The target is a bacterial FtsH ternary system domain-containing protein, possibly just one domain of it. The site, approached here by a nanobody, is a helical face beside a patch of acidic loops.

Target sequence: MCNPRRVTVTATREIAEAWQREVVRTVTLSTEVIGEARVRQPLSNTLGTPVFMALESLLVSGQTDNWQETETGYRHDVEGGYVFYDMDEQTLEIVATLGDTVQAEGSATRQLSGELRATLSTEQEGHYYENGYGGRTQARAETEAGKAAQHSLDQIAQNRLEEDQREAEEAESSHLQNQAQIEAQTQLRQTAQQRQTQLSSQAAEHLDSVGIRCRQAFNTLLAQAYREAILAYARYHGAENISCQDKTDHLEIEFFLEK

Starting nanobody: QVQLVESGGGVVQPGRSLRLSCAASGFTPGPPFSGWYRQAPGKQRELVARISTKTGKPNYADSVKGRFTISRDNSKNTMYLQMNSLKPEDTAVYYCAALTSGPDGSAYWHWGQGTQVTVSS

Folding the sequences together gives this model.
């Protein structure tokens, strides 16, 4: 009968290994940028008090198409810009606008280094027969177990090295991310400022065409204001049988006054 | 129901001062004061001073700039016009004005009865 036996081989390795690793963090930021060109026209020398009163009454009532309240007046959007009536100053602003989205990237890099000093140990078993049956001698079992132990130590050492590197990277990760963020913000501000200047120059080239659309929108509102001013005059003077008809190219208002 | 009442007018010599008040009642929520206007005999009513209903920023006609000051006190529902260094050409009936939305969705200008200011030597 073959008597099975086993042998345990313990392998020990002292290591002192220096390592270096480059760590990089990258941040991408984006923002929207608007360039503007504008002209401003005082209306106080063009329109009389009755017309201003009617205009402002129409705007405050909300009976106007596509004029939206702002902090200081009313705004009407058109293709490529907007027109703004400032109620505080009684001025008209025509604004051409162009928008774009800009991006910037920031990065931070750090060289990390360290030294792993450790005593590593593992055990492996070899199996043999007391009589050496099948060539399974104690010496062969010890050699095979020794090779397996050395291979196991190679894996253990590699894993410990990778863990040490990972721990160092994690310790720096928040700092590197913050540095990359700051750089990205700085680059984004510069890119946005440059792009805004370009967009404002380009918007100025469109100011005439935007102006035509803005003046059409304002003239529509102004025509309503003249109608209301004439009707208010008629009512003040006791007019009767007031009729109002919109024609293609003018407004007709009829009424009767008593002396 | 809604009412604006001016007071503080009178007869003064050139270079003197007057303070006009406009008391408002019947407005809900509060009086949306617009400003002061004036009308001299034989002339059209003209803007004297405006005060923004939202920001409180004043704006003045060129003929009164630097001499007149508009203000309001929302706790008293009152608007004021301080008129300094009065000139004969400031002689007029002075009106306060407010712009409201009515229940029918229309907006209405409201005026007081006016207060006479006469500047004569």
């Amino acid at each position: 009968m073959c008597n099975p036996r086993r042998v345990t081989v313990t392998a020990t390795r002292e290591i002192a290994e220096a390592w270096q690793r480059e760590v990089v963090r990258t941040v991408t930021l984006s923002t929207e940028v608007i360039g503007e060109a504008r002209v401003r026209q005082p209306l106080s020398n063009t329109l009389g008090t009755p017309v201003f009163m009617a205009l402002e009454s129409l705007l405050v009532s909300g009976q106007t198409d596509n004029w939206q309240e702002t902090e200081t007046g009313y705004r009407h959007d058109v293709e490529g810009g907007y027109v703004f009536y400032d109620m505080d100053e009684q001025t008209l602003e025509i604004v051409a606008t162009l928008g774009d989205t800009v991006q910037a990237e920031g990065s931070a890099t750090r060289q990390l280094s360290g030294e792993l000093r450790a005593t590593l140990s593992t055990e492996q078993e070899g199996h043999y027969y007391e009589n050496g049956y099948g060539g399974r001698t104690q010496a062969r079992a010890e050699t095979e177990a020794g090779k397996a132990a050395q291979h196991s130590l190679d894996q253990i050492a590699q894993n410990r090295l990778e863990e040490d590197q990972r721990e160092a990277e994690e310790a720096e990760s928040s700092h590197l991310q913050n540095q990359a963020q700051i750089e990205a913000q700085t680059q984004l501000r510069q890119t946005a400022q440059q792009r805004q200047t370009q967009l404002s120059s380009q918007a100025a080239e469109h100011l005439d065409s935007v102006g035509i659309r803005c003046r059409q929108a304002f003239n529509t509102l102004l025509a309503q204001a003249y109608r209301e001013a004439i009707l208010a005059y008629a009512r003040y003077h006791g007019a009767e049988n007031i009729s109002c008809q919109d024609k293609t190219d003018h407004l007709e208002i009829e009424f009767f006054l008593e002396k | 129901q809604v009412q604006l009442v001016e007071s503080g007018g009178g007869v003064v010599q050139p270079g003197r001062s007057l303070r006009l008040s406009c008391a408002a009642s019947g407005f809900t929520p509060g009086p949306p004061f617009s400003g002061w206007y004036r009308q001299a005999p034989g002339k059209q009513r003209e803007l004297v001073a405006r005060i923004s209903t939202k920001t409180g920023k004043p704006n003045y006609a060129d003929s009164v700039k630097g001499r007149f000051t508009i203000s309001r006190d929302n706790s008293k529902n009152t608007m004021y016009l301080q008129m300094n260094s009065l000139k004969p050409e400031d002689t007029a009936v002075y009106y306060c004005a407010a712009l409201t939305s009515g229940p029918d969705g229309s907006a209405y200008w409201h005026w007081g009865q006016g207060t006479q200011v006469t500047v004569s030597s």

Numbering runs sequentially along each chain, without an antibody scheme. At the start, the nanobody's CDR3 and framework cover the target helix from T49 to S61, while CDR2 faces target E69, D88 and E89. All structures and binding changes are computed predictions, with nothing measured at the bench. Each mutant is built on and compared with the reference, the best design so far.

With S101N+A107N, the nanobody is predicted to bind more loosely. Binder S101 only grazes target V60, but A107 sits against target S57, V60 and S61, with a backbone hydrogen bond to S57. Asparagine may crowd that spot, though the mutant has no reliable pose to show it.

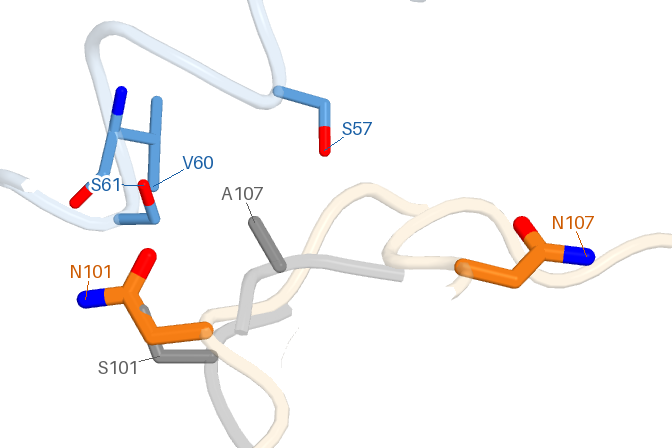
S101N+A107N overlaid on the reference pose by target S57, V60 and S61, with old side chains gray, new ones orange and target residues blue. Only one of the repeated predictions is pictured each time, with dashes for its possible hydrogen bonds; some don't hold up in repeat predictions, and the text doesn't count them.

K57A+L99I hinders predicted binding. In the reference, binder K57 forms a salt bridge with target E89, and L99 rests on target E56, S57 and V60. The mutant cannot be placed with confidence, so either the lost charge or isoleucine's different branching could be responsible.

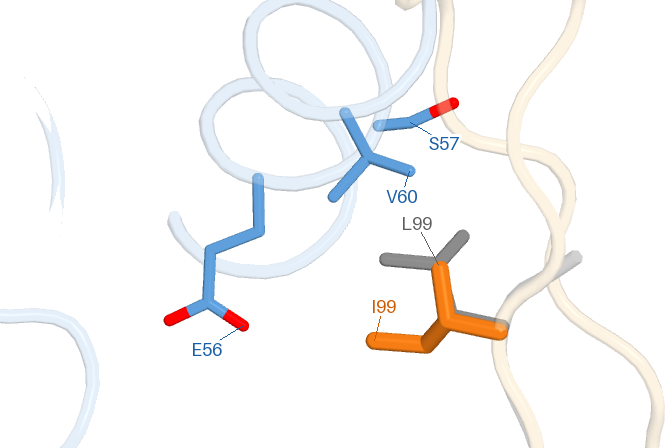
L99I overlaid on the reference pose, with target E56, S57 and V60.

For L99K+G105E, modelled binding worsens. Charges replace both the leucine on the helix and a glycine whose backbone hydrogen-bonds to target Q63. Burying a charge is usually costly, but without a dependable pose that explanation is tentative.

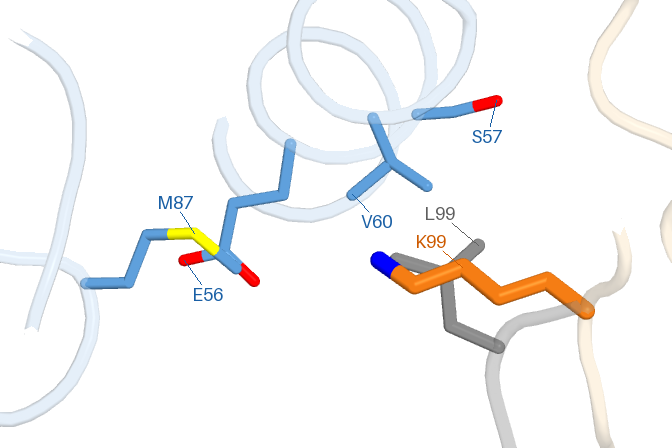
L99K beside target E56, S57, V60 and M87.

T55S+G105N is predicted to bind much like the reference and is not kept. Either side chain at binder position 55 merely brushes target D88. N105 gives up the backbone bond to target Q63, which suggests that bond matters little.

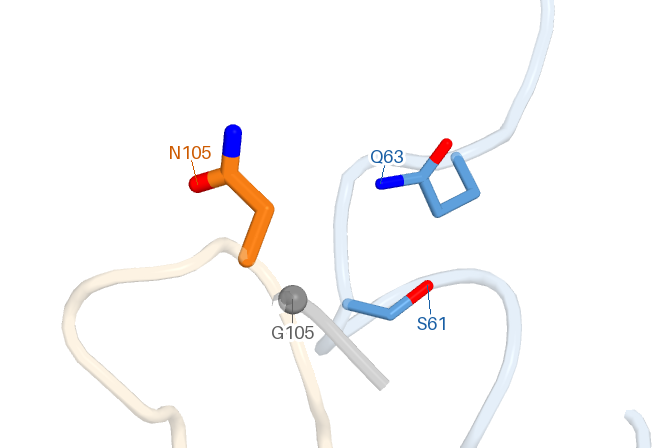
G105N beside target S61 and Q63.

R50N+Y108H is expected to hinder binding. Binder R50 pairs with target E56 and lies against Q90, whereas Y108 hardly reaches target S57. Losing the salt bridge is the likelier cause, although the mutant's pose is uncertain and the substitutions are not separated.

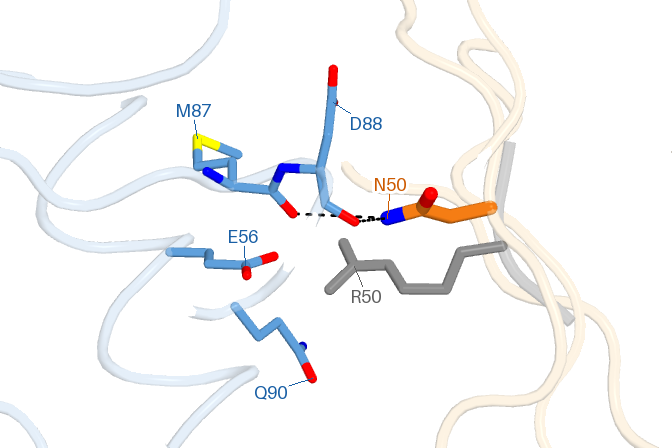
R50N with target E56, M87, D88 and Q90.

The computed verdict on L99R+W109Y is weaker binding. Binder W109 covers target M53 and E56 and hydrogen-bonds to the M53 backbone, next to where L99 sits. No convincing pose emerges, but a smaller ring and a charged neighbour plausibly fit this helix less well.

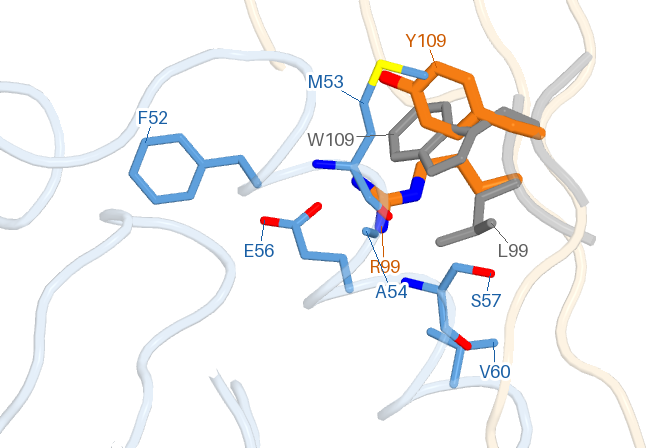
L99R+W109Y overlaid on the reference pose, with target M53, E56, S57 and V60.

K54H+W109Y also loosens predicted binding. Besides the tryptophan, it removes a lysine that forms a salt bridge with target E69 and hydrogen-bonds to the target T70 backbone. Histidine, shorter and mostly neutral, is probably a poor stand-in, though the new contacts cannot be assigned.

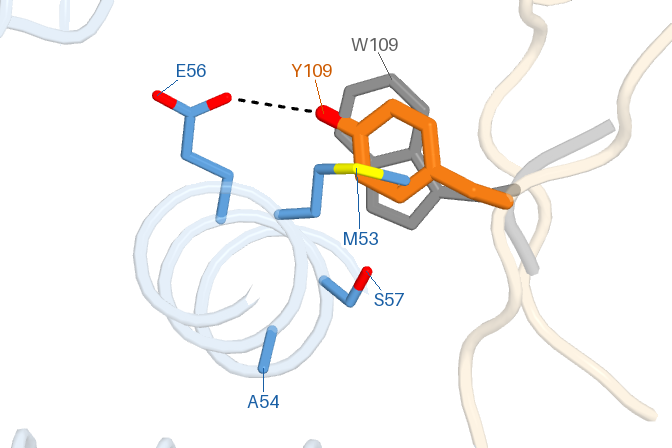
W109Y with target M53, A54, E56 and S57.

F33I+G105V helps predicted binding greatly and becomes the reference. In CDR1, F33 has no lasting contact, whereas I33 reaches target M87. V105 loses the bond to target Q63 and finds no steady partner, but binder S106 now bonds to Q63. Binder Y37 also gains packing on target M53, and T55 a hydrogen bond to target D88. The interface seems to settle differently, and neither substitution can take sole credit.

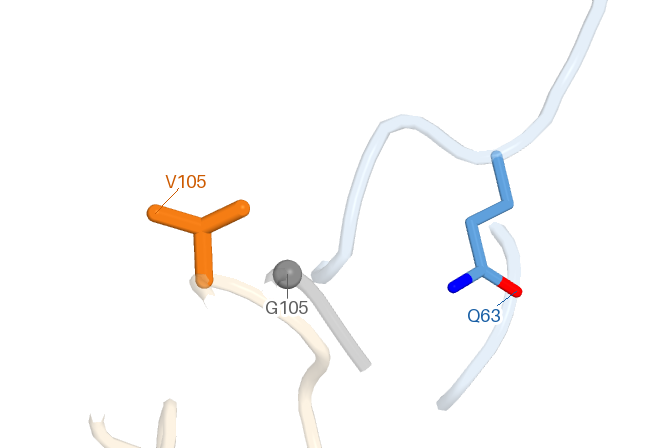
G105V with target Q63.

With A107S+W109F, modelled binding worsens sharply. S107 keeps neither alanine's backbone bond to target S57 nor its packing on V60 and S61. F109 still touches target M53 but lacks the indole NH to donate to its backbone. Both changes plausibly weaken the hold on the helix.

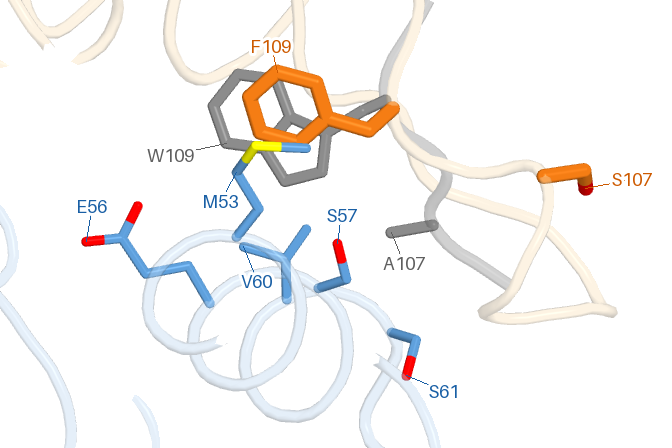
A107S+W109F with target M53, E56, S57, V60 and S61.

R50A+T55A is predicted to bind far more loosely, with no trustworthy pose. In the reference, binder R50 engages target E56, Q90 and the M87 backbone, and T55 bonds to target D88. Methyl groups cannot supply that polar chemistry, which probably explains the drop.

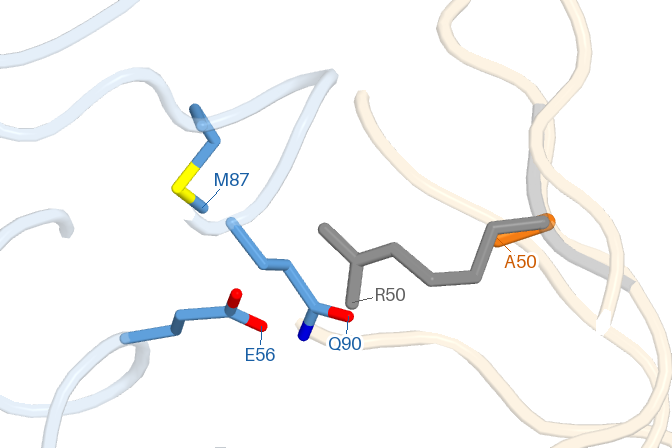
R50A overlaid on the reference pose, with target E56, M87 and Q90.

P32R+S101K helps computed binding, and both substitutions are carried forward. In CDR1, P32 leans on target V60, while R32 instead lies along target M87 and forms a salt bridge with D88. In CDR3, the previously unengaged position 101 now contacts target V60 and S61 and bonds to the S61 backbone. Binder V105 and Y108 gain target S57, although I33 leaves target M87. Long, basic side chains seem to suit this acidic surface, offering both packing and polar contacts.

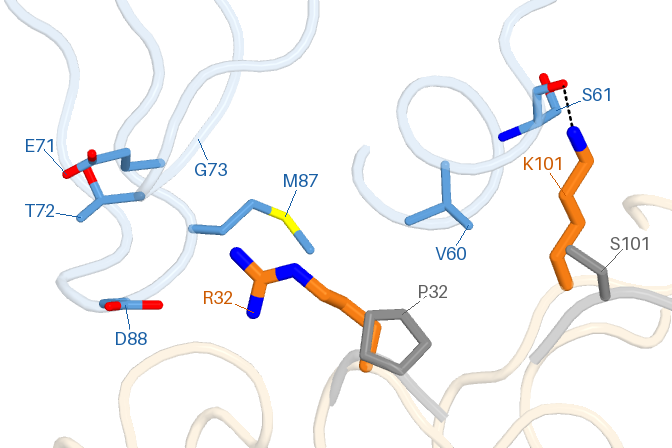
P32R+S101K with target V60, S61, M87 and D88.

For R50I+Y108T, the prediction is worse binding. I50 retains packing on target Q90 but loses the E56 salt bridge and the M87 backbone bond. Binder Y108, by now spread over target S57, V60 and S61, becomes a threonine that only skims S57. Either loss could account for the result.

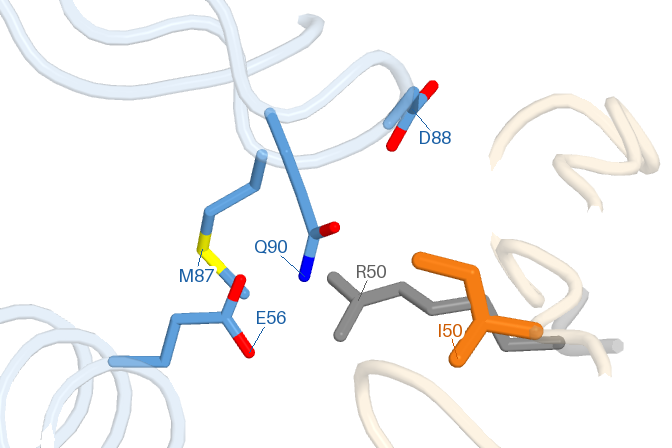
R50I with target E56, M87, D88 and Q90.

S52N+K54N is modelled as a looser binder. N52 preserves serine's hydrogen bond to target D88 and adds one to the E71 backbone. N54, however, scarcely reaches target E69, T70 and E71, all of which lysine engages. Binder R32 switches from target D88 to E69, so the acidic loops appear to be left short of positive charge.

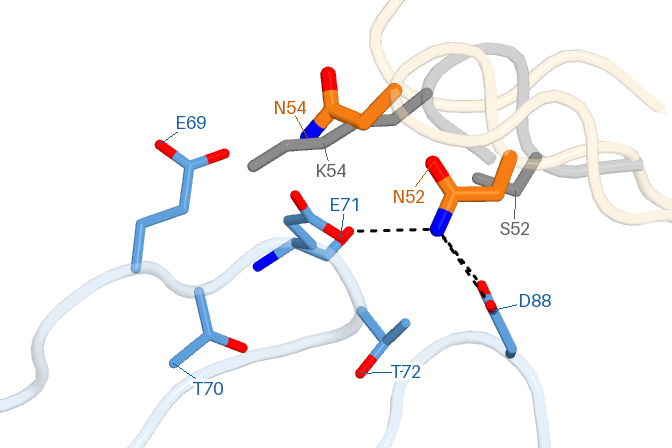
S52N+K54N with target E69, T70, E71 and D88.

R50H+K101I strongly hinders predicted binding. Of arginine's contacts, H50 keeps only a glancing one with target Q90. I101 fits against target S57, L58 and S61 but gives up the S61 backbone bond. That packing apparently cannot make up for removing two positive charges and their polar contacts.

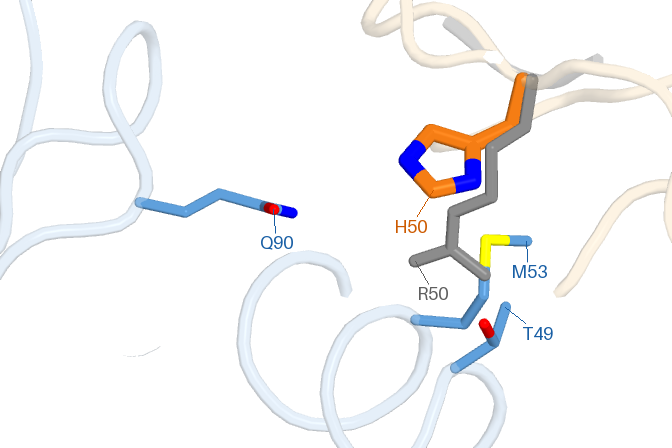
R50H with target T49, M53 and Q90, the reference overlaid on the mutant's pose.

The computed verdict on R50H+S52R is poorer binding. R52 goes well beyond serine's contact with target D88, forming salt bridges with E69 and D88 and bonds to the E71 and T72 backbones. Yet H50 loses target E56, and binder R32 leaves target M87 and D88 for E69. An arginine at position 52 seems no replacement for one at 50.

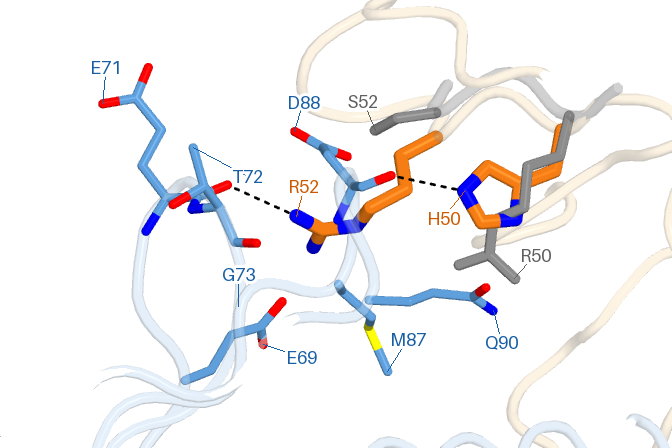
R50H+S52R with target E69, E71, T72, D88 and Q90.

With V105I+W109V, the nanobody is expected to bind less tightly. I105 keeps target S57 and adds L58. V109 still meets target M53 but loses tryptophan's hydrogen bonds to the M53 backbone and S57, suggesting that hydrophobic contact alone is insufficient there.

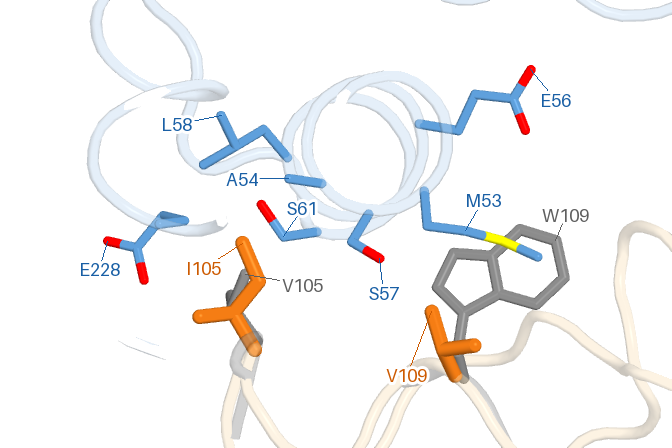
V105I+W109V with target M53, S57 and L58.

T100V+G105-restoring V105G is roughly neutral for predicted binding, so the reference stands. Binder position 100 has no steady contact as either residue. G105 gives up target S57 and just brushes S61, while binder I33 and L99 regain packing and K101 and Y108 lose some. These shifts may cancel, and valine at 105 looks dispensable in this setting.

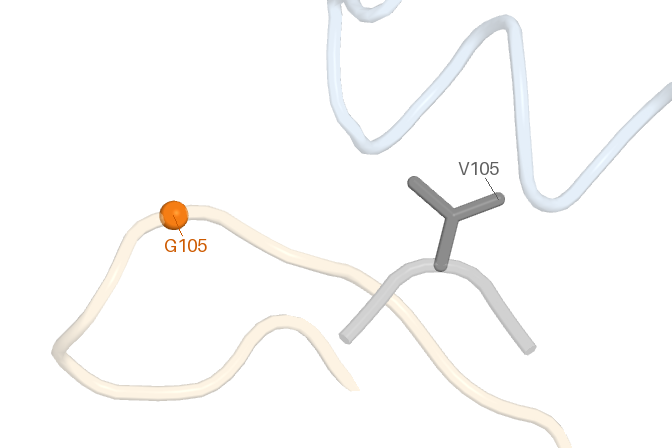
V105G, with the reference overlaid on the mutant's pose and no target residue near enough to draw.

The best design of the series is P32R+F33I+S101K+G105V. It is predicted to bind far better than the start, with moderate confidence in its interface.

Final sequence: QVQLVESGGGVVQPGRSLRLSCAASGFTPGPRISGWYRQAPGKQRELVARISTKTGKPNYADSVKGRFTISRDNSKNTMYLQMNSLKPEDTAVYYCAALTKGPDVSAYWHWGQGTQVTVSS

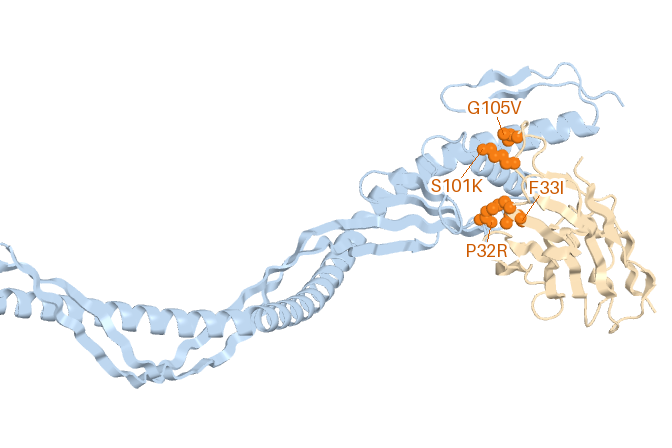
The final complex, with the target pale blue, the binder pale orange and side chains that differ from the start as orange spheres.

The predictions favor a binder that meets the target's acidic residues with long, positive side chains: R50 against target E56, K54 against target E69 and R32 against target D88, where the small hydroxyl residues S52 and T55 add hydrogen bonds. Along the helix they favor a large aromatic donor, W109, on target M53, supported by framework Y37 and W111. Binder L99 packs against target E56, while the long chain of K101 and the ring of Y108 cover target V60 and S61.

Position 105 appears tolerant, and isoleucine is worth retaining at 33, though its contribution is never isolated. The predictions argue against replacing R50 or K54 with shorter, neutral residues, shrinking W109, putting a charge at 99 or making A107 polar. Each of those cautions is an inference from mutants with paired substitutions.